# Side-chain replacements in a minibinder against a DUF5082 family protein

The target is a DUF5082 family protein from Ligilactobacillus ruminis, possibly just one domain of it. The site lies along its helices and includes a loop, with aromatic and aliphatic side chains bordered by charged ones. The binder has 79 residues and presents two helices to this surface.

Target sequence: MSNKTDAITRTKSYRRKISRNRSNIQKKYVEISKLKRKIERLEKANSRLTSIRNSTYGAWSSDFNKIKSMRYKDFKGDQRTKFNNSLARIEHEAKLWENKTGDQSDKIRNKIVQLRNEVASRECDISNLRSMISIYESMVKTLEG

Starting binder: GLEGIVRFAQQMMSLLNQQLALIAELKADVRSPANADSEAEKAQQIADLDELEAAIRRLVAEYDELEQIVQKVIAELRS

Backbone model:
């Protein structure tokens, strides 16, 4: 075999590797775009959830204890019992609600961290693919020159 | 006063209804065809949101009951 035929074969192999890596880079950008959109939606949802939680807790803590401590002379025996039982049930259910809301917010935050790590991993993959393309381009230049 | 308690209950229900709307949006996002999460992860996410929704609805029902109790007393005092 001639040295010219061997150089042509090697150049063709490197050019196939360049094309493959460029295609993989484009696939990684598409994946990153999808991940970033999901992160943005979850960040917005968590911000809204936190805002509602803070407003609800603020109103509850400001007014509920006042209501609990008030004496209501206009309440008769059965009405007073119903009122006190209602306040006790609200206090119980509000604590359960607060815990469940916090748990959900924690789950959203953990998912966001996971997705950010997936973006970073794909950015690292792109950097590695670009470095290999540069090496292959240098090899082709040497063979052609 | 008694009217203050009614306004408090109404304010709490309004805020909790906003949270219910957000939960509905989150369920739709989990169920979206564009969501690449595993079916097992999706099912867990829906179950967690269902539990939170149930907690919200129980609390709304309790605030509604409080408002009903207090409105009845207000009506009796005005008659």
């Amino acid at each position: 075999m001639s040295n010219k035929t061997d150089a042509i074969t090697r150049t063709k192999s490197y050019r196939r590797k360049i094309s493959r890596n460029r295609s993989n880079i484009q696939k990684k950008y598409v994946e990153i775009s999808k991940l970033k959109r999901k992160i943005e939606r979850l960040e917005k949802a968590n911000s809204r959830l936190t805002s509602i939680r803070n407003s609800t807790y603020g109103a509850w803590s400001s007014d509920f204890n006042k209501i609990k401590s008030m004496r209501y002379k206009d309440f008769k025996g059965d009405q007073r019992t119903k009122f006190n039982n209602s306040l006790a049930r609200i206090e119980h259910e509000a604590k359960l609600w607060e815990n469940k809301t916090g748990d959900q917010s924690d789950k959203i935050r953990n998912k966001i961290v996971q997705l950010r790590n997936e973006v970073a991993s794909r950015e690292c993959d792109i950097s590695n693919l670009r470095s290999m393309i540069s090496i292959y381009e240098s090899m082709v230049k040497t063979l052609e020159g | 006063g008694l009217e203050g308690i009614v306004r408090f209950a109404q304010q709490m229900m309004s805020l909790l209804n906003q949270q219910l709307a957000l939960i509905a949006e989150l369920k739709a996002d989990v169920r979206s065809p564009a969501n690449a999460d595993s079916e097992a992860e999706k099912a867990q996410q829906i179950a967690d949101l269902d539990e939170l929704e149930a907690a919200i609805r129980r609390l709304v029902a309790e605030y509604d009951e409080l408002e009903q109790i207090v409105q009845k007393v207000i009506a009796e005092l005005r008659s």

All structures and binding effects here are computed predictions, with no experimental measurement behind them. Each round modifies the current lead, initially the starting binder, and is compared with it. Replacements always name binder residues.

## Round 1: L66W

Binder L66, in helix 2, rests against target F83, L87 and I90. With tryptophan, the modelled interface is essentially unchanged, so leucine stays. The indole keeps those partners and adds target I67 and S86, while binder E65 gains a salt bridge to target R89. The patch apparently has room for more bulk without rewarding it.

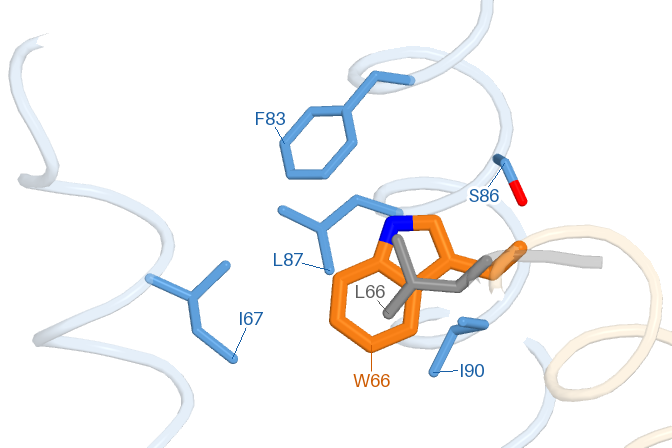
L66W beside target I67, F83, S86, L87 and I90, with the old side chain gray, the new one orange and target residues blue. These views use one predicted model apiece and draw its polar contacts as dashes; the text goes by what most predictions agree on, which may be fewer bonds.

## Round 2: Y63F

In helix 2, binder Y63 packs against target I90. The modelled interface improves, and Y63F joins the current lead. Phenylalanine retains I90 and also meets target W60. Removing the hydroxyl probably suits these nonpolar surroundings, where a polar group is costly to bury.

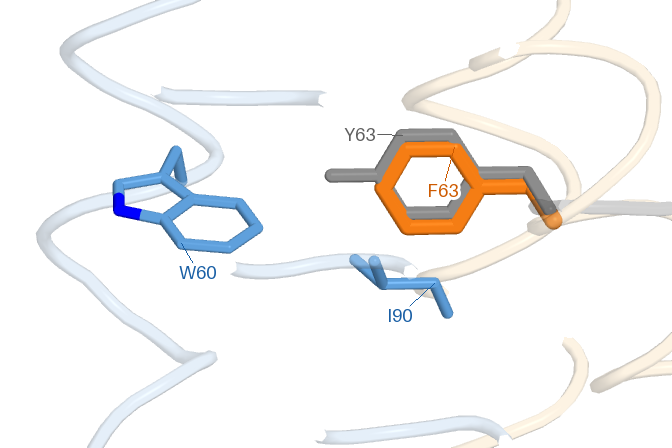
Y63F with target W60 and I90.

## Round 3: D48E

Binder D48, in helix 2, forms a salt bridge with target K107. Lengthening it makes the modelled interface deteriorate, and aspartate is kept. Glutamate makes the same bridge and packing contact, so the contacts do not explain the loss.

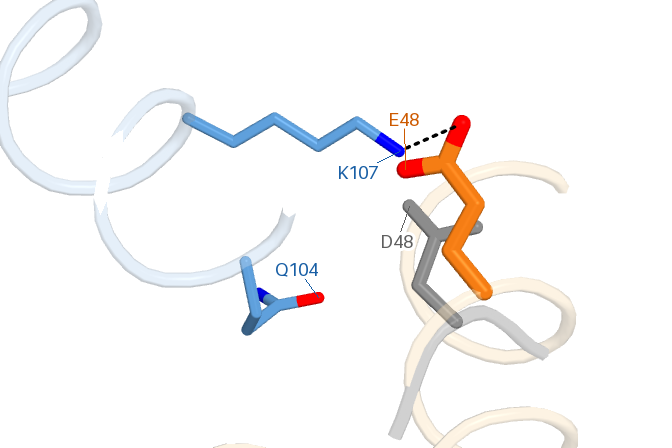
D48E with target Q104 and K107.

## Round 4: F8I+E25T+E62S

Binder F8, in helix 1, lies against target W60, D63, F64 and I67. Binder E25 and E62, in helices 1 and 2, pair with target R48 and R89 respectively. The modelled interface deteriorates sharply, and the set is dropped. No reliable binding arrangement emerges. Losing an aromatic ring along with the acidic partners of those arginines is a plausible cause, though the effects cannot be separated.

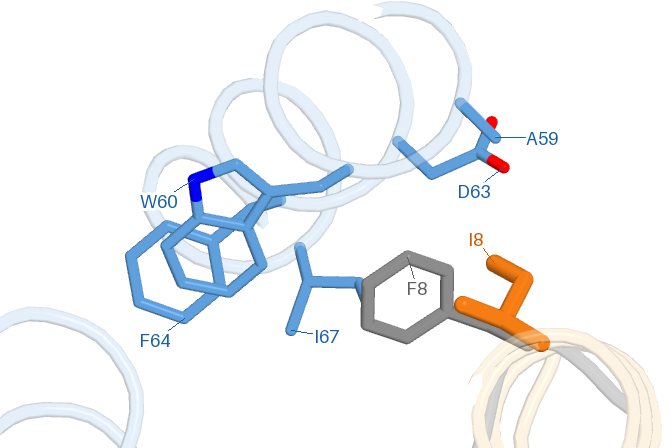
F8I with target A59, W60, D63, F64 and I67.

## Round 5: G4F+D29E+A55S

In the current lead, binder G4 and D29 in helix 1 have no persistent target contact, and A55 in helix 2 only grazes target W97 and K100. Together the replacements improve the modelled interface, and all carry forward.

F4 packs on target D63 and I67, E29 bridges to target R41, and S55 remains marginal near target L96, W97 and K100. Added ring packing and a longer acidic reach could both help, but this round isolates neither.

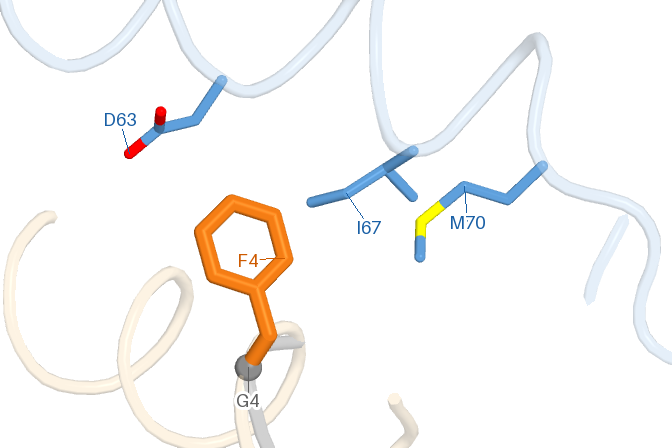
G4F with target D63, I67 and M70.

## Round 6: I5M+E29Q+N35F

Binder I5, in helix 1, touches target I67, Y72 and F83. Binder E29 pairs with target R41, and binder N35, in the loop, hydrogen-bonds to target K38. A large deterioration of the modelled interface follows, and nothing is kept. The binder cannot be placed with confidence. The set removes a charge and a hydrogen-bonding group near basic residues while reshaping a hydrophobic contact, and any of these might contribute.

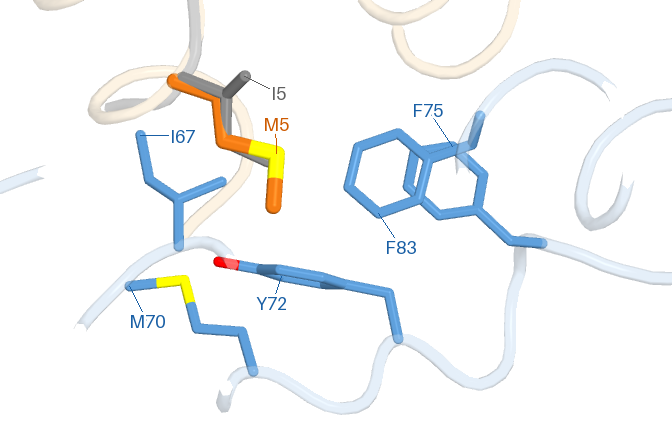
I5M with target I67, M70, Y72, F75 and F83.

## Round 7: Q19W

Binder Q19, midway along helix 1, packs against target L49, I52 and W97 and hydrogen-bonds to W97 and T101. Tryptophan causes the modelled interface to deteriorate severely, so glutamine remains.

The indole adds packing on target R53 and T101 and a hydrogen bond to target T56, but the original hydrogen bonds vanish. Binder Q18 gains target I52, while binder L16 loses target W97 and binder L22 loses target R48 and I52. The ring likely disrupts a close polar fit and unsettles its neighbours.

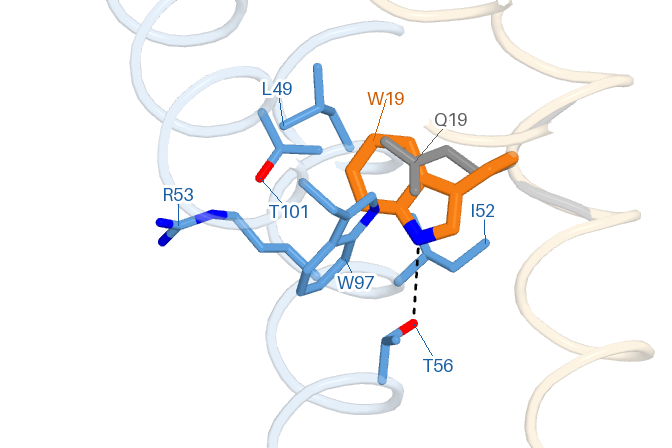
Q19W with target L49, I52, R53, T56, W97 and T101.

## Round 8: K72Q

Binder K72, in helix 2, just brushes target Q79. Here the modelled interface deteriorates, and lysine is retained. Glutamine is equally peripheral. Far along the binder, L22 loses target I52, but the contacts offer no clear explanation.

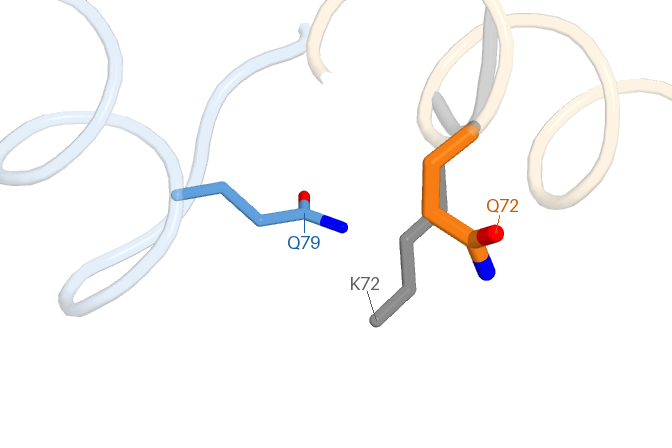
K72Q with target Q79.

## Round 9: L49S

Binder L49, in helix 2, leans on target Q104. The modelled interface holds steady with serine, which is not adopted. S49 scarcely reaches Q104, and binder Q19 loses packing on target L49 and W97. Meanwhile binder L16, Q18 and I56 gain target T56, I52 and W97 respectively, perhaps offsetting those losses.

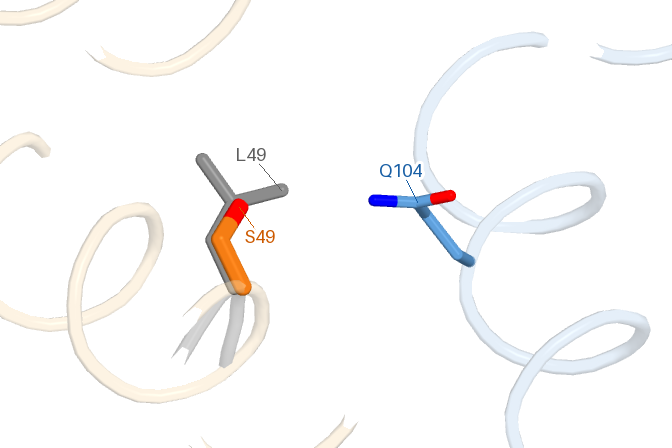
L49S with target Q104.

## Round 10: I56S

In helix 2, binder I56 makes only slight contact with target W97. Serine improves the modelled interface and enters the current lead. Its hydrogen bond to W97 is a likely reason, since the indole NH is a natural partner for a small hydroxyl.

Packing also shifts. Binder M12 trades target A59 for T56, binder L22 trades target I52 for A45, binder Q18 gains target I52, and binder L59 loses target I90.

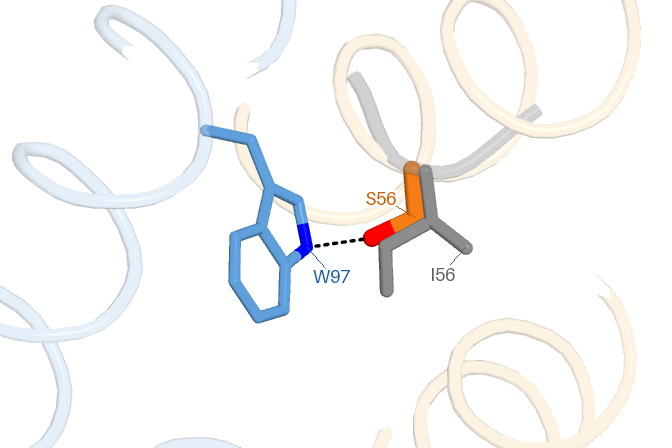
I56S with target W97.

## Round 11: L15H

Binder L15, in helix 1, sits on target S55 and T56. Histidine leaves the modelled interface much as it was, and leucine stays. The imidazole touches the same residues, suggesting that this small, polar patch accepts either chemistry.

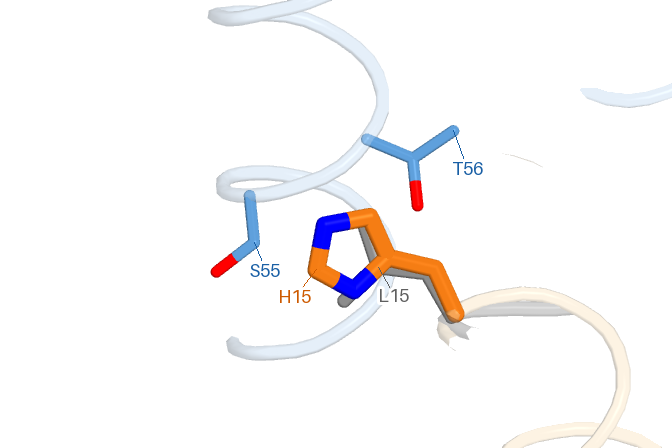
L15H with target S55 and T56.

## Round 12: I5V

Binder I5 spans target I67, Y72 and F83. Shortening it has no appreciable effect on the modelled interface, and the current lead stands. Valine reaches only I67, so the aromatic contacts seem dispensable at this position.

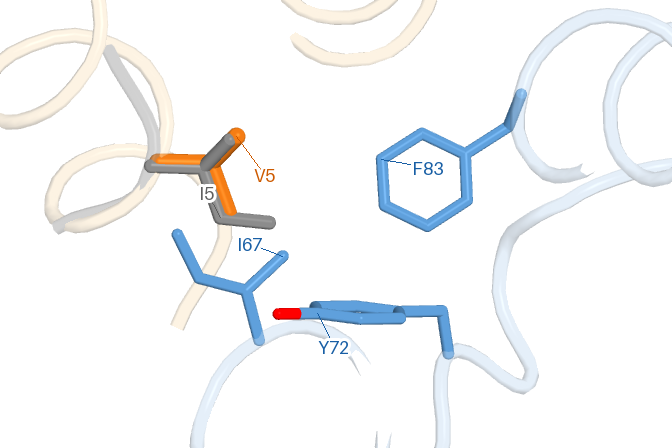
I5V with target I67, Y72 and F83.

## Round 13: E29D

Binder E29 both packs against target R41 and forms a salt bridge with it. The modelled interface stays level on returning to aspartate, so glutamate is retained. D29 keeps the bridge without the packing, and binder F63 loses target W60. Either acid appears sufficient, which suggests that the extra length was not the main benefit in round 5.

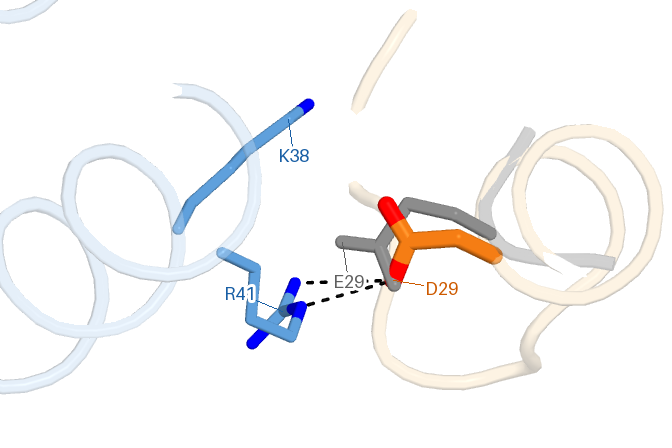
E29D with target K38 and R41.

## Round 14: Q10R+Q18M+D48E

In helix 1, binder Q10 has no lasting target contact and Q18 touches target I52. Binder D48 pairs with target K107. Overall the modelled interface is unchanged, and the set is left out. R10 remains unengaged, M18 keeps I52 and E48 keeps its bridge. The earlier cost of D48E may be offset by the other replacements or depend on the background.

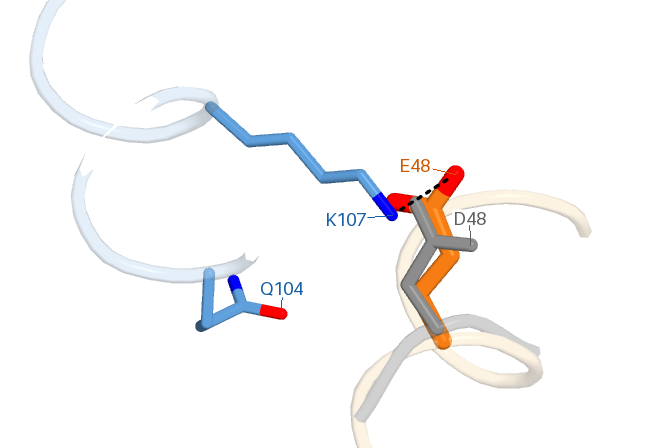
D48E with target Q104 and K107.

## Round 15: F8W+E29R+F63W

Binder F8 contacts target W60, D63, F64 and I67, binder E29 pairs with target R41, and binder F63 touches target W60 and I90. The modelled interface deteriorates drastically, and none of these is kept.

The binder shifts, leaving the new side chains without stable contacts. Binder F4, I5 and Q18 also lose target K66, Y72 and I52 respectively. Crowding around target W60 and repulsion from R41 are both plausible, but individual blame cannot be assigned.

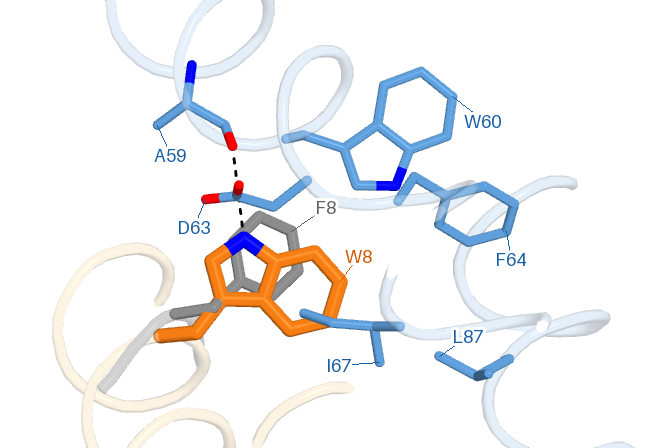
F8W with target A59, W60, D63, F64, I67 and L87.

## Round 16: D48W

Binder D48 packs on target K107 as well as pairing with its charge. With tryptophan the modelled interface is about the same, and aspartate stays. The ring packs against K107 without a salt bridge, so an acid appears optional here.

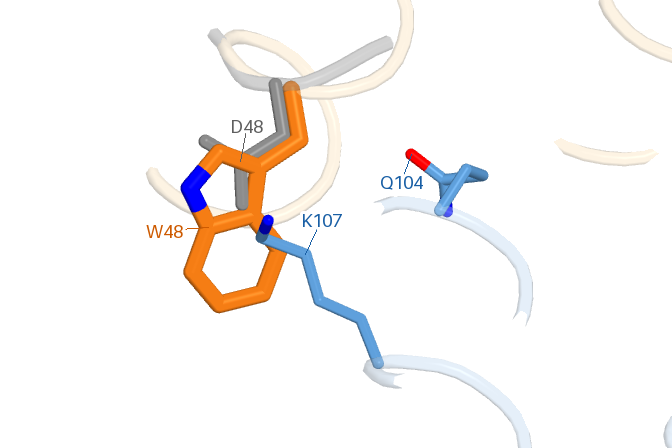
D48W with target Q104 and K107.

## The best design and what the target favors

The best design carries G4F+D29E+A55S+I56S+Y63F. Its modelled interface is greatly improved over the start and is predicted with confidence.

Final binder: GLEFIVRFAQQMMSLLNQQLALIAELKAEVRSPANADSEAEKAQQIADLDELEASSRRLVAEFDELEQIVQKVIAELRS

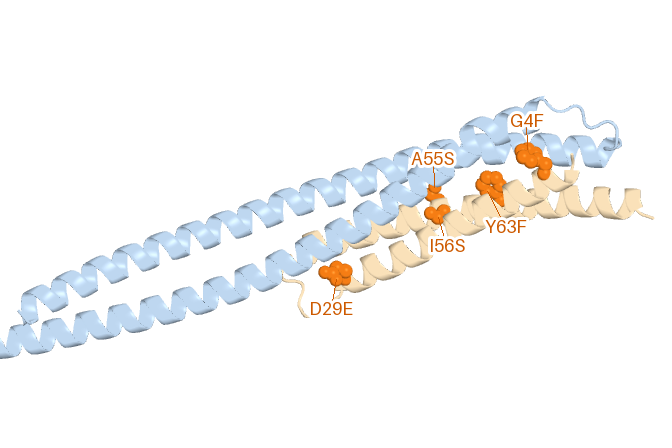
The whole final complex, with the target pale blue, the binder pale orange and side chains that differ from the start as orange spheres.

The predictions favor nonpolar coverage of target W60, F64, I67, F83, L87 and I90, supplied by binder F4, I5, F8, F63 and L66. Phenylalanine is preferred to tyrosine at binder position 63. Near target W97 they favor precise hydrogen bonding from binder Q19 and S56, alongside packing from binder L16 and L59.

Acids at binder positions 29, 37, 41, 51 and 62 complement target R41, K38, K111, K100 and R89, although their individual importance is unestablished. Binder positions 5, 15, 48, 49 and 66 each tolerate some variation without predicted gain.

The predictions argue against tryptophan at binder position 19, against K72Q and, less consistently, against D48E. Replacing binder F8 or removing the acid at position 29 also warrants caution, though that evidence comes only from combined replacements.